Designing a minibinder against a tRNA-uridine aminocarboxypropyltransferase

A tryptophan at the start of a helix is the landmark of this site on the tRNA-uridine aminocarboxypropyltransferase of Thalassotalea. Its broad indole ring offers a binder both a nonpolar surface and a hydrogen bond donor.

Target sequence: MSRQYCTRCHRPLVTCICEFTYPTANQVEILILQHKSEEKRTKGTAGLLALGLDKCQVFVGEDFSDDAQLNTLLNEPGFETFLLYPGEASDVAAPLEDLTKRNVRLVVLDGTWKKAYKMLQLSKNLHGLSKITLPENFTSEYHIRKHHDPRGLSTLESVVHSLSILENDTDKYQNILIGFKQFNDFQSRLAHTGGN

Starting binder, 80 residues: QESLYEIFLRFMRLSEKFENQGAYSPANKADIAEFDSLFKKLSKALAKRGMDLSDIAKSFDDHSDIFAKIFKEIDEDDDQ

Computed backbone of the complex, before any changes:
């Protein structure tokens, strides 16, 4: 028999992640620019976000300068598009006023720091975007200390915290964090399932 | 006064600090600012020799020995 795959998450049925998704109607649209090395990683969180959030699109690559679909979105009249980036020129994320009357997008880079930096440097179409950063209580040092997670802040956590701040609604996104914890627990058990 | 080769070695050591960190996980703003400063110095030096930005970005992957030699050669040429 051929191996069967979930039609929604595209993983093998025995490792399907759909049960960890929590459908959420986000107001700020999320554009995930995913490094090509992350696309099929079993522990990657971009797929979990894309399945849960109503307004989420994923672009895979390294140099996005000539991505026609992305450029259409970045240049769309009437939209305010920000880049999530932890640089000194970035404004600290804060609640957006009158959000229901605005069309807002947040670009997020999915990869290691070096891969995300590479994507940003190569992708000229991102250089003109206004940049925001998470407050220091969400930085990797704070996250490691408070949550005892040596990996630091994941892409999923970065998106959830950004949405919670920008939309001024922490409760709305808490179930995604619960699903993320369940996802991580599941992935850890898979690493130990040598036939037992 | 610091040679490009020495700048490249510092850049590589600093990039090892980020090895297992996600895009939004760097330890502090000072390290991010230094990383960006070193990258810009190296990329400017390569651009003066007609080398593409994509070639500079390859130094992050597995071509560090080649780029170390290139920066040494640029240092030697600048001593003329």
């Amino acid at each position: 028999m051929s191996r069967q795959y979930c039609t929604r998450c595209h993983r093998p049925l025995v490792t399907c992640i759909c049960e960890f998704t929590y459908p959420t109607a986000n107001q700020v649209e999320i554009l995930i620019l995913q490094h090509k090395s992350e696309e099929k990683r079993t522990k990657g969180t971009a797929g979990l976000l894309a399945l849960g959030l109503d307004k989420c699109q994923v672009f895979v690559g390294e140099d996005f300068s000539d991505d026609a679909q992305l450029n259409t979105l970045l240049n769309e009249p009437g939209f305010e598009t920000f880049l999530l980036y932890p640089g000194e020129a970035s404004d600290v994320a804060a609640p957006l006023e009158d959000l229901t009357k605005r069309n807002v997008r947040l670009v997020v880079l999915d990869g290691t720091w070096k891969k995300a930096y590479k994507m940003l440097q190569l992708s000229k179409n991102l250089h003109g975007l206004s940049k925001i950063t998470l407050p220091e209580n969400f930085t990797s040092e704070y996250h490691i200390r408070k949550h005892h997670d040596p990996r630091g802040l994941s892409t999923l956590e970065s998106v959830v915290h950004s949405l919670s701040i920008l939309e001024n609604d922490t409760d709305k996104y808490q179930n995604i964090l619960i699903g993320f914890k369940q996802f991580n627990d599941f992935q850890s058990r898979l690493a130990h399932t040598g036939g037992n | 006064q610091e040679s490009l080769y020495e700048i490249f070695l510092r850049f590589m050591r600093l990039s090892e600090k980020f090895e297992n960190q996600g895009a939004y996980s760097p330890a502090n703003k000072a390290d991010i600012a230094e990383f960006d400063s070193l990258f810009k110095k190296l990329s400017k030096a390569l651009a003066k020799r007609g080398m593409d930005l994509s070639d500079i970005a390859k130094s992050f992957d597995d071509h560090s020995d080649i780029f170390a030699k290139i920066f040494k050669e640029i240092d030697e040429d600048d001593d003329q």

All structures and binding effects here are model predictions, and experiments might show something different.

At the start, binder F18, I32 and F35 surround that tryptophan, W113. The loop after binder helix 1 makes backbone hydrogen bonds to the target and sets Y24 against target L84, P86, V108 and S158. Binder E19 and D61 form salt bridges with target K114 and K118, respectively. Each trial alters the working design, meaning the best so far, and is compared with it.

Trial 1. Q21L on the binder: predicted binding is about flat. This loop residue hydrogen bonds to target W113 backbone to backbone, and leucine keeps that bond, which may be why the side chain matters little. The change is not kept.

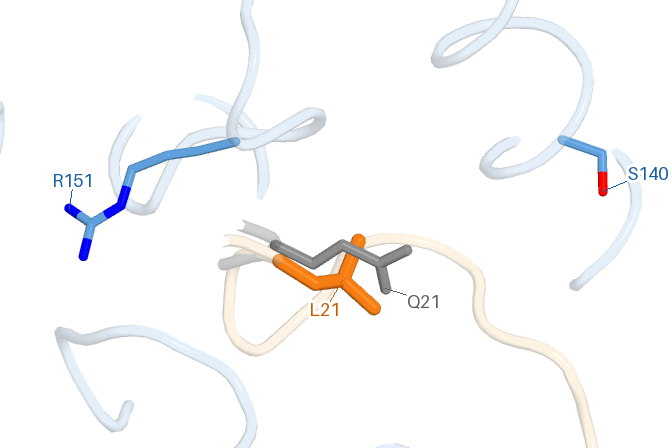
Binder change Q21L near target S140 and R151, with the old side chain gray, the new one orange and target residues blue. The close-ups each come from a single predicted structure, whose polar contacts are dashed; the text follows the consensus of the predictions, so the two can differ.

Trial 2. Were the binder to take on I32E and F60M, the predicted result would be improved binding. In helix 2, glutamate still rests against target W113 and adds a hydrogen bond that isoleucine cannot make. In helix 3, the flexible methionine lies along target K114 and K118, whereas phenylalanine lay against Y117 and K118. Either change could account for the gain, and both enter the working design.

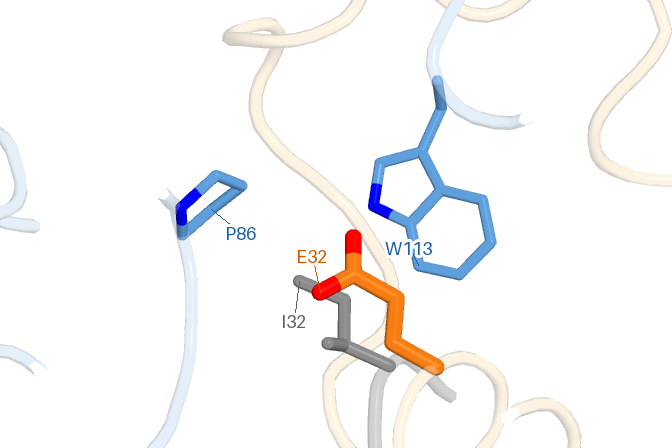
Binder change I32E beside target P86 and W113.

Trial 3. The binder with F18H, Y24N and F35M is expected to bind far less avidly than the working design. No reliable bound arrangement emerges, so the new contacts are unknown. Binder F18 and F35 normally flank target W113, while Y24 reaches the target's strands. Replacing all these rings probably removes too much nonpolar packing, though the changes cannot be judged separately. None is kept.

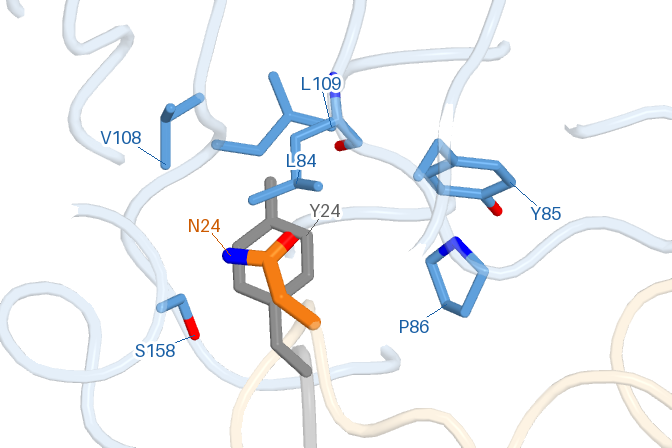
Binder change Y24N with target L84, P86, V108, L109 and S158.

Trial 4. For Q21L, A27V and F39W, predicted affinity improves over the working design. Binder L21 keeps its backbone bond, and V27 in the loop just grazes target W113, with which alanine had no lasting contact. In helix 2, W39 covers target Y117 and Q121 as phenylalanine did, but with a larger ring. Since Q21L alone made little difference earlier, the other two are likelier sources of the gain. All three are carried forward.

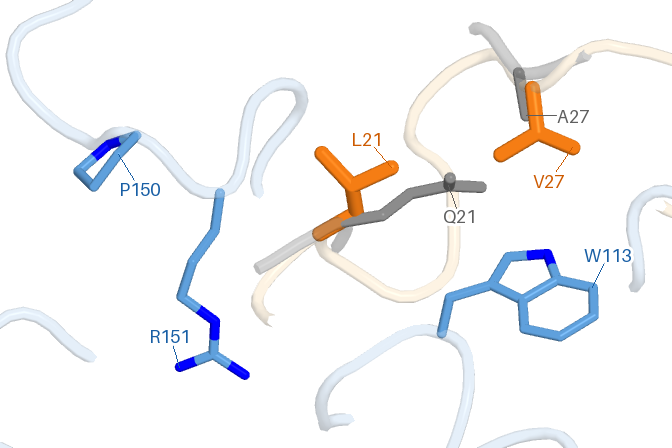
Binder changes Q21L and A27V with target W113, P150 and R151.

Trial 5. L53I and A57L on the binder: predicted binding goes down. Both lie in helix 3. Position 53 loses its hold on target L122, while L57 reaches target Y117, Q121 and L122 but gives up alanine's packing and backbone hydrogen bond with K118. The altered shapes may seat the helix less well, and both changes are dropped.

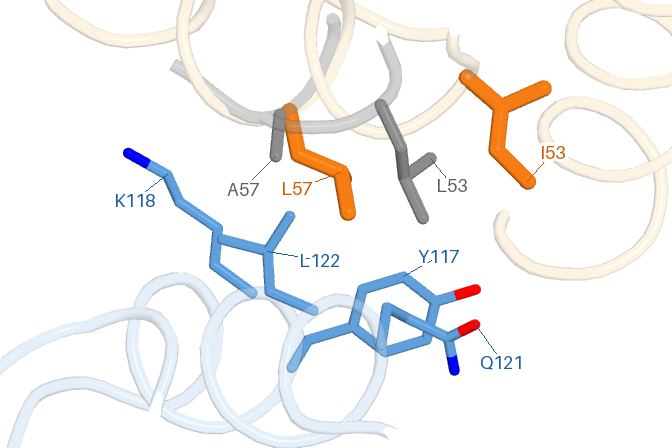
Binder changes L53I and A57L facing target Y117, K118, Q121 and L122.

Trial 6. Were the binder to take on G22P and A57L, the modelled result would be a large loss of binding. Binder G22 hydrogen bonds to the backbone of target R151. Proline, rigid and lacking an amide hydrogen, instead leans on target G152 and L153, and binder S25 loses its bonds to that same target loop. L57 still touches target K118 and L122, without the backbone bond. A distorted binder loop plausibly contributes, and neither change is kept.

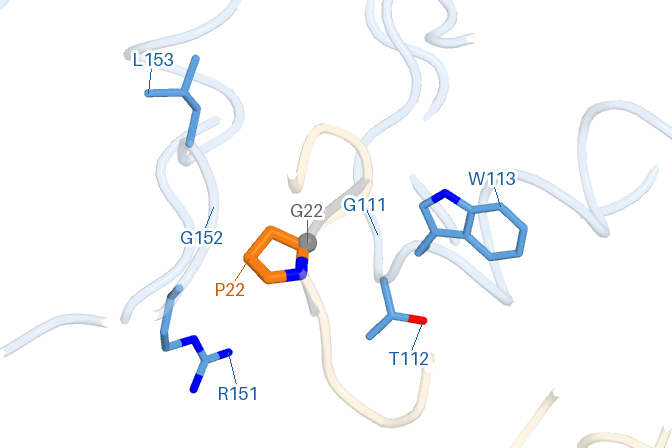
Binder change G22P near target W113, R151, G152 and L153.

Trial 7. The binder with S54G is predicted to bind less avidly than the working design. Serine and glycine each only brush target L122, but binder L53 loses its packing on L122, and A57 its packing on target K118. Glycine is a poor helix former, so it may loosen this part of helix 3. Serine stays.

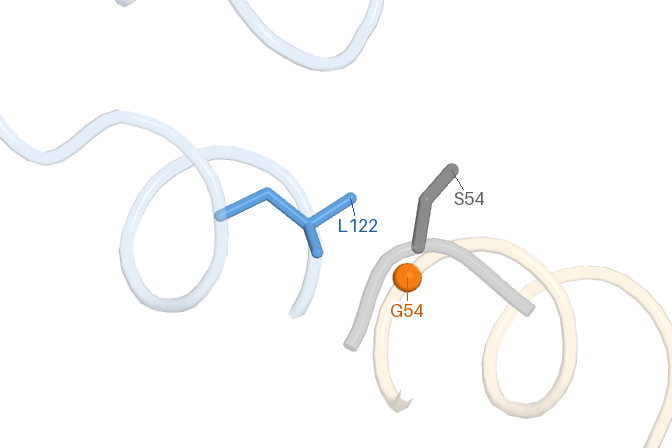
Binder change S54G beside target L122.

Trial 8. For Y24M and D61Q, computed affinity declines. Methionine finds nonpolar contact with target L84, Y85, P86 and L134, but cannot reproduce tyrosine's hydrogen bonds to the backbone of L84 and L109. In helix 3, neutral glutamine forfeits the salt bridges to target K114 and K118. Either loss could matter, and the working design stands.

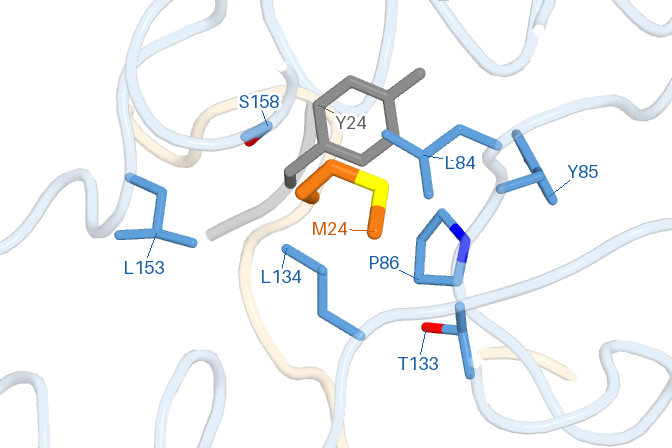
Binder change Y24M among target L84, Y85, P86, L134 and S158.

Trial 9. S15T, E19S and Y24F on the binder: predicted binding falls sharply. The binder can no longer be placed with confidence, so we must reason from the old contacts. S15 and E19 in helix 1 hold target K114 by a hydrogen bond and a salt bridge. Serine at 19 lacks the charge, and phenylalanine at 24 lacks the hydroxyl that bonds to the target backbone. Each change's share is unknown, and all are discarded.

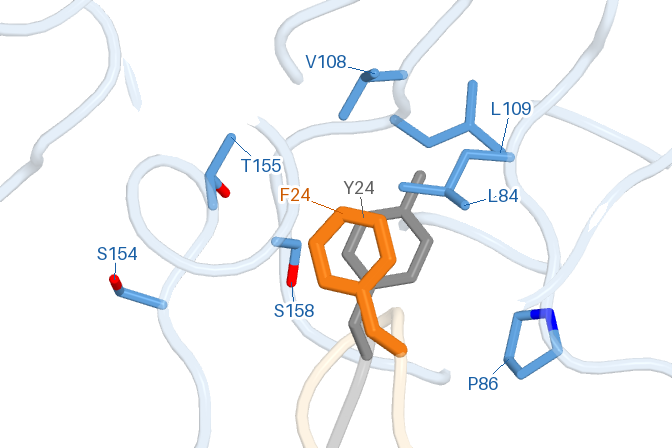
Binder change Y24F with target L84, P86, V108, L109 and S158.

Trial 10. With A23F and A57L, the expected result would be a large loss of binding. F23 keeps the loop's backbone bond to target G111 and adds packing on Y85, P86, L109, W113 and A116. However, binder L57 no longer meets target L122, and binder S15, F18 and F35 lose contacts with target K114. Added bulk may displace the rest of the interface, so new contacts need not mean a better fit. Neither change is retained.

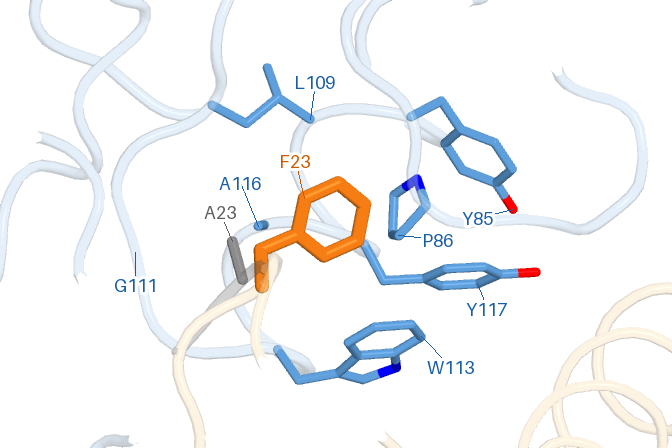
Binder change A23F among target Y85, P86, L109, G111, W113 and A116.

Trial 11. The binder with A57L alone is expected to bind less avidly than the working design. Leucine preserves alanine's contacts with target K118 and L122, yet binder S15 and F35 lose contact with target K114, and D36 stops packing against target Y117. Position 57 seems to need a small side chain, so alanine stays. The steeper falls in trials 6 and 10 suggest that G22P and A23F carry costs of their own.

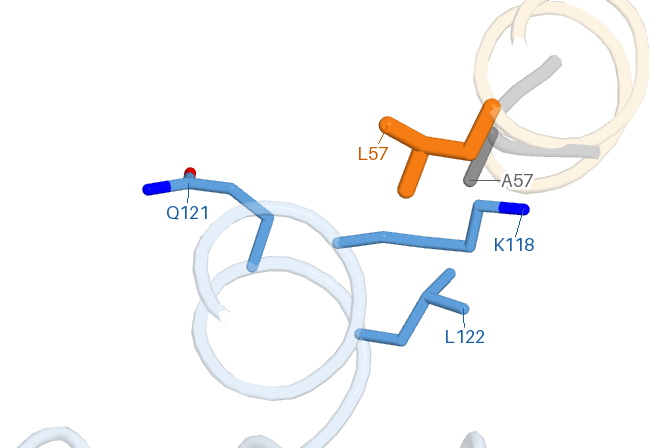
Binder change A57L beside target K118, Q121 and L122.

Trial 12. For E32I and A47E, predicted affinity declines from the working design. Both lie in helix 2. Position 32 touches target W113 either way, and position 47 has no lasting target contact, so their own contacts do not explain the result. Farther off, binder F35 and D61 lose contacts with target K114, while M60 gains one. Both changes are set aside.

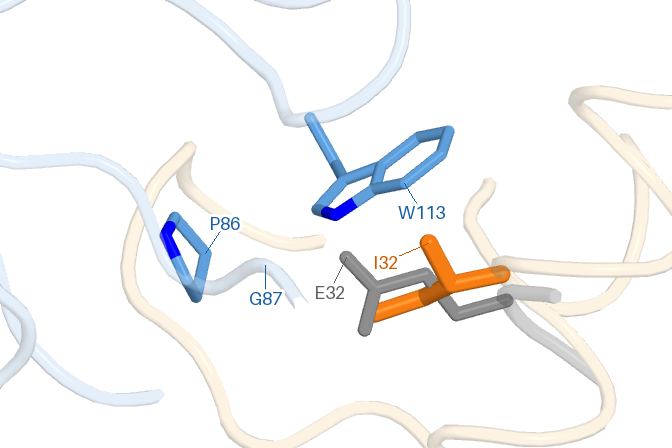
Binder change E32I near target P86, G87 and W113.

Trial 13. V27W on the binder: modelled binding drops steeply. Tryptophan presses against target W113, which valine only grazed, and no lost contact accounts for the drop. Perhaps the loop cannot house so large a ring without strain. Valine remains.

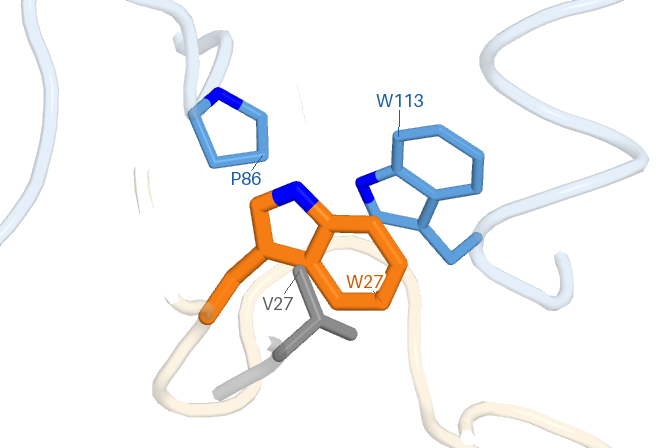
Binder change V27W beside target P86 and W113.

Trial 14. Were the binder to take on Y24L, the predicted result would be weaker binding. Like methionine, leucine settles against target L84, Y85, P86 and L134, giving up tyrosine's hydrogen bonds and its contact with V108 and S158. This single change suggests that nonpolar bulk is not enough here, and that the site suits a ring tipped with a hydroxyl. Tyrosine stays.

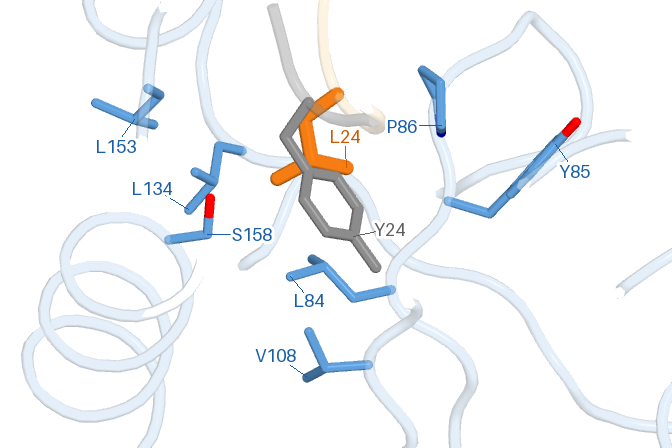
Binder change Y24L among target L84, Y85, P86, V108 and L134.

Trial 15. The binder with L21S, A23R and P26M is predicted to bind far less avidly than the working design. No dependable complex emerges. In the working loop, L21 and A23 bond to the backbones of target W113 and G111, and P26 rests on target T139. A long, charged arginine may crowd the site, and losing proline may slacken the loop, but neither idea is tested alone. None of the changes is kept.

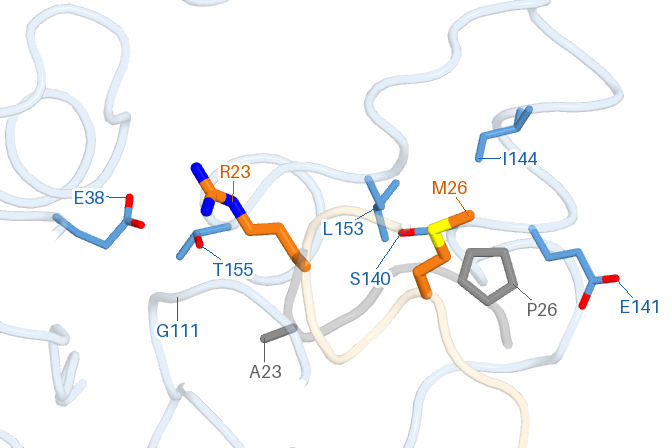
Binder changes A23R and P26M with target G111, S140, E141, I144 and L153.

Trial 16. For E32A, predicted affinity improves over the working design. Alanine still contacts target W113, and the glutamate's hydrogen bond to it had already gone in trial 4. Binder V27 now packs against W113, and M60 gains contact with target Y117 and a backbone bond to K114, although some contacts lapse, including binder D61's salt bridge to K114. A small, helix-favoring residue may let its neighbors settle closer. The change is kept.

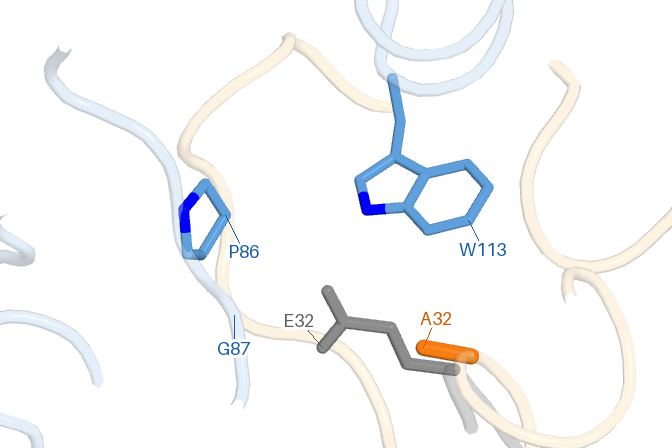
Binder change E32A near target P86, G87 and W113.

The best design overall comes from trial 16. It carries Q21L, A27V, I32A, F39W and F60M relative to the start, and is predicted to bind far better, with a confidently modelled interface.

Final sequence: QESLYEIFLRFMRLSEKFENLGAYSPVNKADAAEFDSLWKKLSKALAKRGMDLSDIAKSMDDHSDIFAKIFKEIDEDDDQ

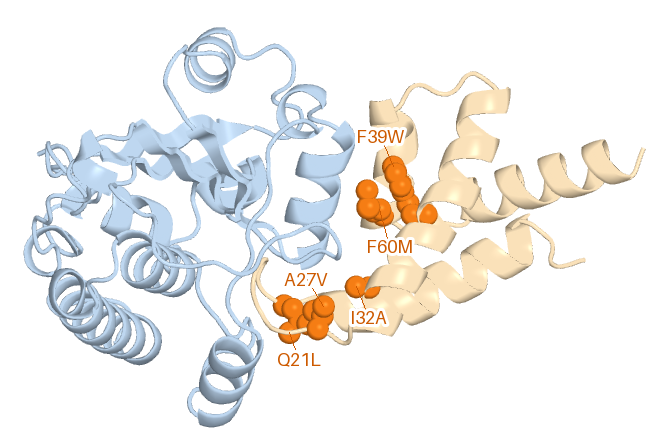
The whole final complex, with the target pale blue, the binder pale orange and side chains that differ from the start as orange spheres.

What does this target want from a binder? Around target W113, the predictions favor a design with aromatic F18 and F35 beside compact residues, valine at 27 and alanine at 32. Along the same target helix, binder W39 and M60 cover Y117, while L53 and a small A57 meet L122. Binder S15 and the acidic E19 and D61 complement target K114 and K118. Of these binder positions, only 27, 32 and 57 are tested singly.

In the binder loop, the predictions favor tyrosine at 24 and an intact run of hydrogen bonds from positions 21 to 25 to the target backbone, with glutamine or leucine tolerated at 21. They disfavor tryptophan at 27, leucine at 57, glycine at 54 and, less directly, proline at 22 or bulk at 23. Above all, they favor keeping the loop's hydrogen bonds over adding contact with bulkier side chains.